Designing a minibinder against interleukin-17B

The surface this binder covers on interleukin-17B includes a leucine-rich helix near the target's N-terminus, a stretch of loop farther along, and strands that display arginines beside small and nonpolar residues. The binder is a chain of 63 residues folded into three helices.

Target sequence: MDWPHNLLLLLVISIFLGLGQPRNPKGKRKGQGRPGTLAPGPHQMPLDLVSRVKPYARMEEYERNLGEMVAQLRNSSEPAKRKCEVDLQLWLSNKRSLSPWGYSINHDPSRIPADLPEARCLCLGCVNPFTMQEDRSMVSVPVFSQVPVRRRLCPPPPRTGPCRQRAVMETIAVGCTCIF

Starting binder: DEKVRIVNELLEKSIYLAVKNGEDLEELLKQMYELDDKVDDEEIEDVIDWNIINLMMIIQALQ

In silico complex, binder last:
């Protein structure tokens, strides 16, 4: 069996840790049943792209960055109402947008981090840039991104045992855009 | 820990080779989940989780 190099390394890790052998992968290297959904096939994927999509050297740094963002939201002791308006005195994308958004804290105790910043659109329509008033002939819509998090997964009853952490992608609003 | 370092380096190389060679990244992700399920050492689990996160972000960037 001609194993892909990446799966051979996983086999080595399994042996090194004293685990059972991983399953042999299906022979999909010849493109059987896999018409290029992820990799376009060029071996010339820039190596610096791999580095650029790895934004932090360690998980602790990533989690700390998310925690700092949430802390800033909690410390912004602004009692002001969240209004559908453009704030021309600030050079912040969410405030100078014609589809402005604020942030709330998405809290989930089964998740690490438990708190994530979540965008909420401030308008139903969009701000007309000539009148500076909401124009309901347009629509503000959330823009979603997938964010990597860890979740605590506990065995479903009747099984018992320790909960485990598992890395997953979760969808969260990261801003708003205006459509017409 | 030396064991943690070795596992991290091998996982990083596995991801690098899969991207370089245009291999099935979803299959790699599946295998990394299966490895994570077998491990009971918290430090090793954290290293696997971090590499899973990096792979998921690479997959997202290629879509």
């Amino acid at each position: 069996m001609d194993w892909p190099h990446n799966l051979l390394l996983l086999l080595v890790i399994s042996i090194f840790l004293g685990l059972g052998q991983p399953r042999n992968p299906k022979g999909k290297r010849k493109g059987q049943g896999r018409p290029g959904t992820l990799a376009p096939g060029p071996h010339q994927m820039p190596l610096d792209l791999v580095s650029r999509v790895k934004p932090y050297a360690r998980m602790e740094e990533y989690e700390r960055n998310l925690g700092e963002m949430v802390a800033q939201l909690r410390n912004s002791s602004e009692p002001a109402k969240r209004k559908c308006e453009v704030d021309l005195q600030l050079w912040l994308s969410n405030k100078r947008s014609l589809s402005p958004w604020g942030y709330s804290i998405n809290h989930d105790p089964s998740r690490i981090p438990a708190d994530l910043p979540e965008a909420r659109c401030l308008c139903l329509g969009c701000v007309n840039p000539f009148t500076m008033q909401e124009d309901r002939s347009m629509v503000s819509v959330p823009v979603f991104s997938q964010v990597p998090v860890r979740r605590r997964l506990c065995p479903p009853p009747p099984r018992t045992g320790p909960c485990r952490q598992r890395a997953v992608m979760e969808t969260i609003a990261v801003g708003c855009t205006c459509i017409f | 820990d030396e064991k943690v370092r070795i596992v991290n380096e091998l996982l990083e190389k596995s991801i690098y080779l899969a991207v370089k060679n245009g291999e099935d990244l979803e299959e790699l992700l599946k295998q990394m989940y299966e490895l994570d399920d077998k491990v009971d050492d918290e430090e090793i689990e954290d290293v696997i989780d971090w590499n899973i996160i990096n792979l998921m972000m690479i997959i997202q960037a290629l879509q």

All structures and changes in binding described here are computed predictions that no experiment has checked. Each variant is built on the current lead, initially the starting binder, and compared with it. Substitutions always refer to the binder.

The first variant combines L17Y, L28Y and N54D. Binder L17 grazes target H5 and L9, L28 rests on target L10, and N54 lies against target K54. The variant ranks lower. It cannot be placed reliably on the target, so there are no new contacts to interpret.

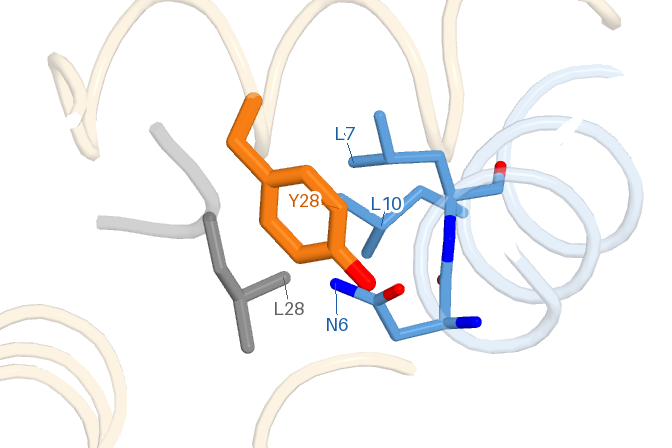
L28Y overlaid on the earlier pose near target N6, L7 and L10, with the old side chain gray, the new one orange and target residues blue. Here and below, any dashes link polar atoms that lie close in one sampled model; the text follows the consensus of the predictions, so the two can differ.

Next come I6R, L11P and D49V, replacing residues that touch target F16, I13 and R150, respectively. The combination is predicted to be harmful, and its binding position is uncertain. Proline inside the first helix is a plausible culprit because it interrupts backbone hydrogen bonding, though the other substitutions may contribute.

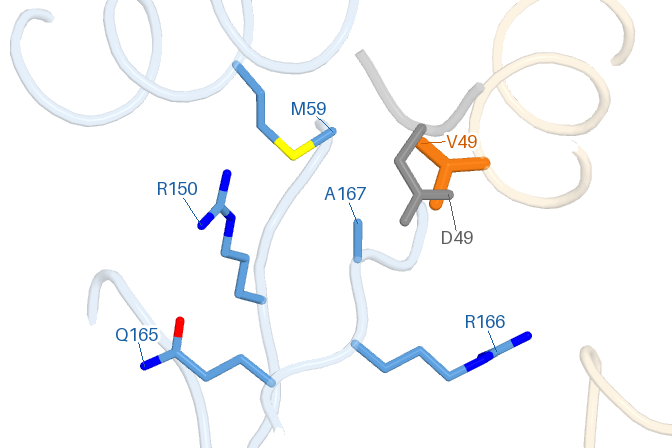
D49V with target M59, R150, Q165, R166 and A167.

V39I, I52F and L62K change a loop residue with a backbone hydrogen bond to target R164 and third-helix residues lying on target A167 and M45. This set ranks lower, again without a dependable model of the complex. Extra bulk or a charge at these nonpolar positions may fit poorly.

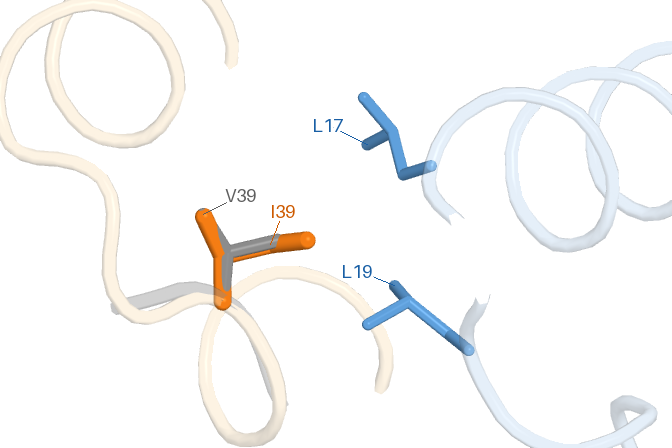
V39I overlaid on the earlier pose, with target L17 and L19.

L25V alone shortens a second-helix residue that has no consistent contact with the target. It is predicted to be harmful and leaves the binding position unresolved. Contacts do not explain this; valine may support the binder's own fold less well, being smaller and less suited to helices.

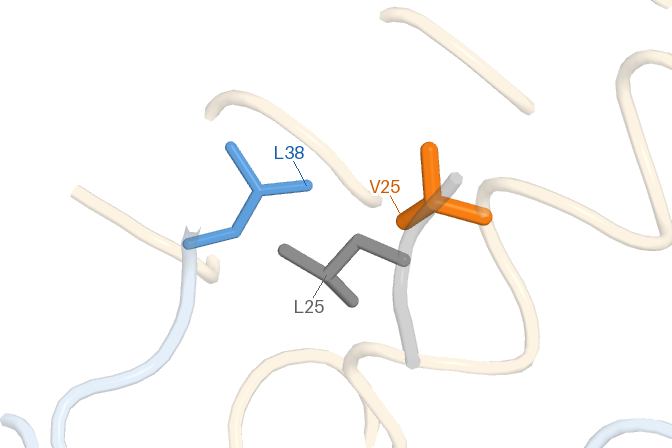
L25V overlaid on the earlier pose, with target L38.

Another variant carries L10K, L28A and M57E. The original side chains touch target I13, target L10, and target P55 and P148, respectively. The ranking is about unchanged, so the current lead stays. The binder adopts a different pose, in which K10 and A28 make no lasting contact and E57 meets target M169. A similar rank in another pose says little about the original contacts.

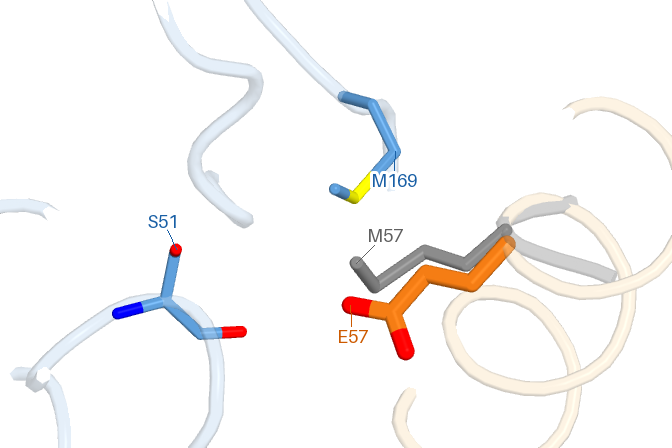
M57E with target S51 and M169, the old binder overlaid on the new pose.

E12Y, N21Y and K38I replace a salt bridge partner of target K54, a residue brushing target H5, and a lysine leaning on target L19. Together they rank lower, with no trustworthy placement. Losing the salt bridge could matter, but its effect is not isolated.

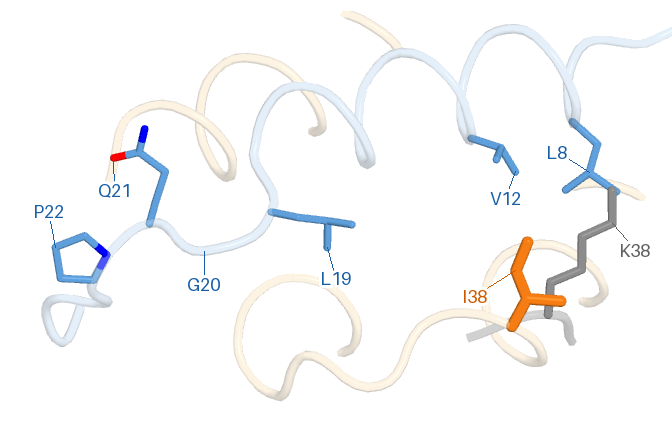
K38I with target L8, V12 and L19 through P22.

K13E, Q31R and I53M are tried together. Binder K13 skims target L9, Q31 lies on target L7 and L10, and I53 sits against target P148 and A167. The variant ranks higher and becomes the current lead. E13 settles against target L9, R31 keeps the leucine contacts and reaches target P25, and M53 adds target Y62 and V149. The longer, flexible side chains at 31 and 53 probably cover more surface, although credit belongs to the set.

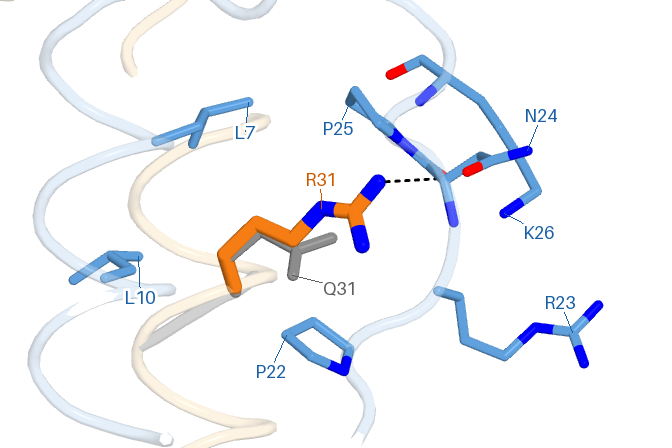
Q31R with target L7, L10 and P22 through K26.

D49Q changes only a third-helix aspartate, which now rests against target R150 and A167. It is predicted to be helpful and is carried forward. Q49 hydrogen bonds to target R150 and to the backbone of target Q165. Glutamine reaches farther than aspartate, and its amide can both donate and accept hydrogen bonds, which likely suits this site better than a short acid despite the nearby arginine.

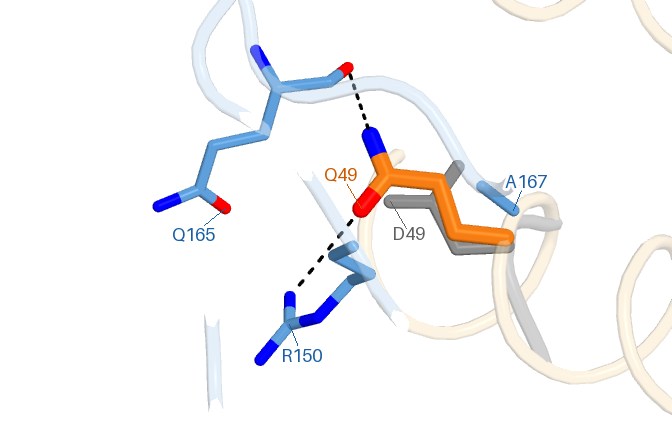
D49Q with target R150, Q165 and A167.

The following variant has D1N, D36V and N54Y. Binder D1 has no regular partner, D36 makes a backbone hydrogen bond with target R164, and N54 only just reaches target K54. It ranks lower. V36 keeps the backbone bond, while Y54 lies on target V53 and K54 and hydrogen bonds to the backbone of target V50. Binder Q49, however, loses its hold on target R150, which may outweigh those gains.

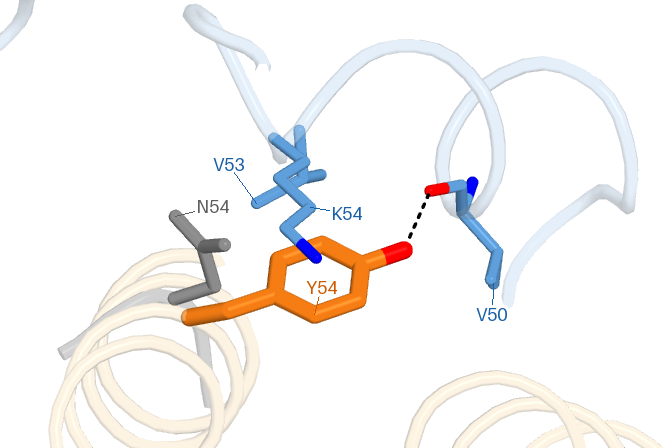
N54Y with target V50, V53 and K54.

K20E, R31K and Q49N alter a lysine in faint contact with target Q44, the arginine on target L7 and L10, and the glutamine linking target R150 and Q165. The prediction is that this is harmful. E20 brushes target M45, and K31 retains the leucine contacts. N49 bonds to the backbone of target Q165 and A167 but misses R150, suggesting that asparagine is too short to do glutamine's job.

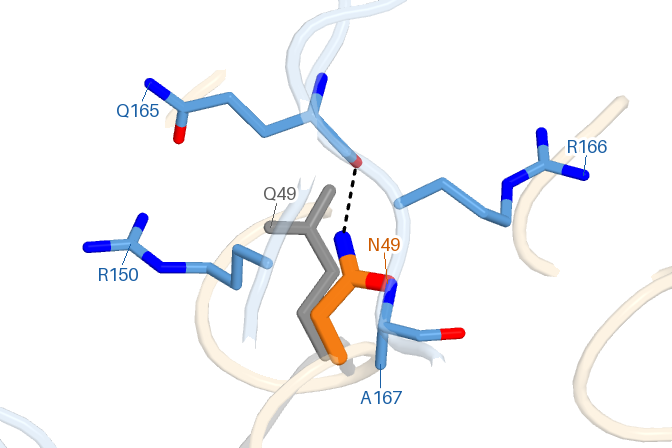
Q49N with target R150, Q165, R166 and A167.

Then come K30E, W50K and N54Y. Binder K30 has no stable partner, W50 spreads over target Y56 through M59 and Y62, and N54 grazes target K54. This combination ranks higher and takes over as the current lead. E30 forms a salt bridge with target K26. K50 pairs with target E60 and E63, despite also approaching the like-charged R150. Y54 nestles among target L47, V53, P55, R58 and M59. Since N54Y also appeared in a lower-ranked variant, its value may depend on context: removing the bulky tryptophan one helical turn away could make room for it.

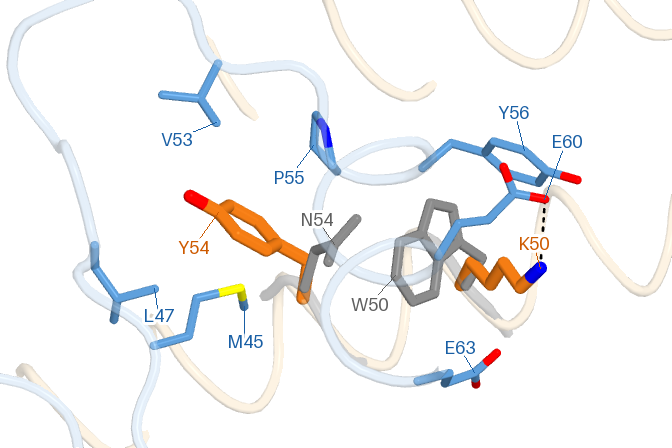
W50K and N54Y with target M45, L47, V53, P55, Y56, E60 and E63.

L11V, A18H and D37W affect residues that sit on target I13, sit on target N6, and lightly touch target R164, respectively. The result ranks lower. The pose shifts, with V11 meeting target F16, H18 grazing target R23, and W37 lying on target R166 and making a backbone bond to R164. Binder K3 and I6 leave target F16, so the new contacts may come at the expense of the first helix's fit.

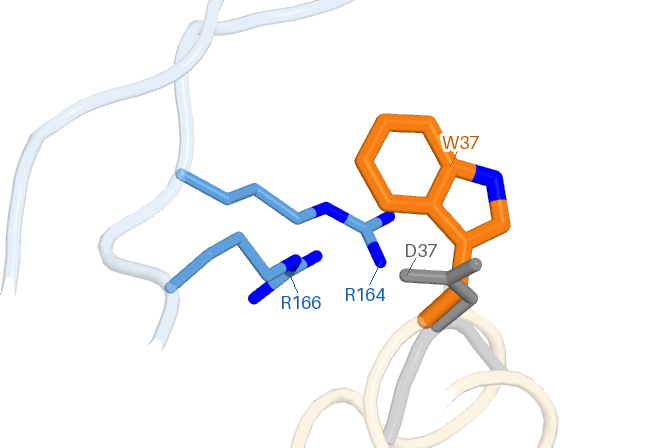
D37W with target R164 and R166, the old binder overlaid on the new pose.

E30S removes the glutamate paired with target K26. It is predicted to be harmless but brings no clear gain, so E30 stays. S30 hydrogen bonds to target R23, and binder E27 forms a salt bridge with that arginine. This basic loop seems to offer interchangeable polar partners.

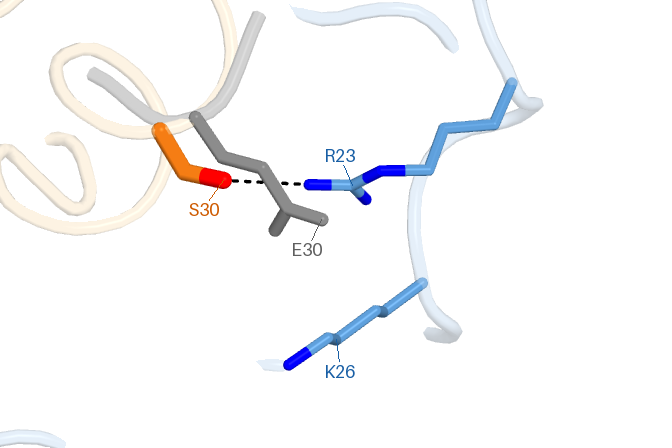
E30S with target R23 and K26.

K3A trims a lysine that lies across target F16 and L17. The variant ranks about level and is not kept. A3 has no persistent contact, and the pose shifts, taking binder I6 and V7 off target F16. That end of the first helix apparently has more than one acceptable arrangement.

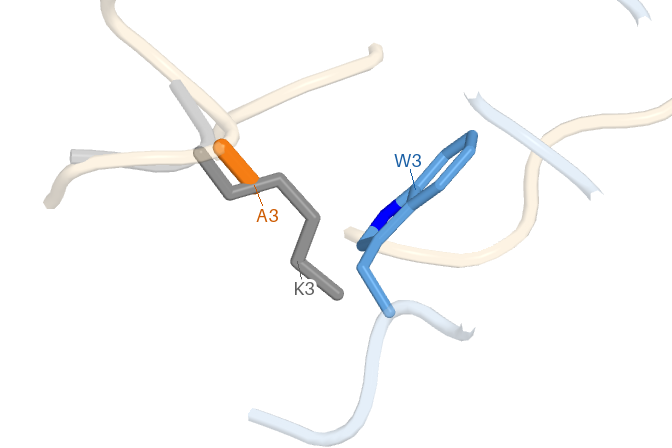
K3A with target W3, the old binder overlaid on the new pose.

D1N, L10I and E45D change the free N-terminal residue, a leucine on target I13, and a glutamate paired with target R164. They are predicted to be harmless overall, and the current lead stands. In a shifted pose, N1 remains free, I10 touches target V12, and the shorter D45 loses the salt bridge. New first-helix contacts with target H5, L9 and F16 may compensate.

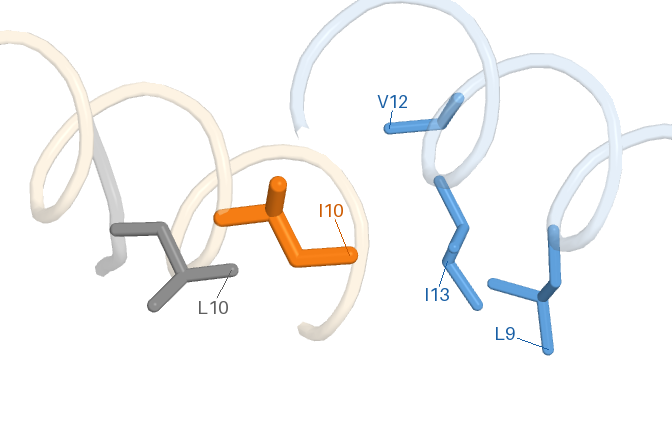
L10I with target L9, V12 and I13.

The best design overall carries K13E, K30E, Q31R, D49Q, W50K, I53M and N54Y. It ranks far higher than the starting binder, and its interface is predicted with confidence.

Final binder: DEKVRIVNELLEESIYLAVKNGEDLEELLERMYELDDKVDDEEIEDVIQKNIMYLMMIIQALQ

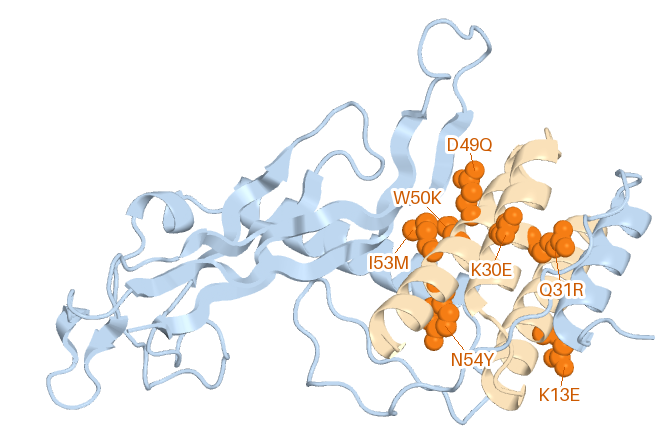
The whole final complex, with the target pale blue, the binder pale orange and side chains that differ from the start as orange spheres.

The predictions favor a third helix that mixes polar and nonpolar contacts. The clearest preference is glutamine at binder position 49, long enough to link target R150 and Q165. Lysine at 50 facing target E60 and E63, tyrosine at 54 among target L47, V53 and P55, methionine at 53 by target P148, and arginine at 31 along target L7 and L10 are favored as parts of combinations.

Elsewhere, the modelled interface uses nonpolar binder residues 6, 7, 10, 11, 28 and 35 against the target's N-terminal helix, and 52, 56 and 57 against its strands. Acids at 40, 45 and 46 meet target R164 and R150, though the bridge from 45 appears dispensable. Positions 3 and 30 tolerate smaller side chains. The predictions argue against valine at 25 and, less directly, against shortening residue 49, putting proline in the first helix, or adding bulky rings without room for them.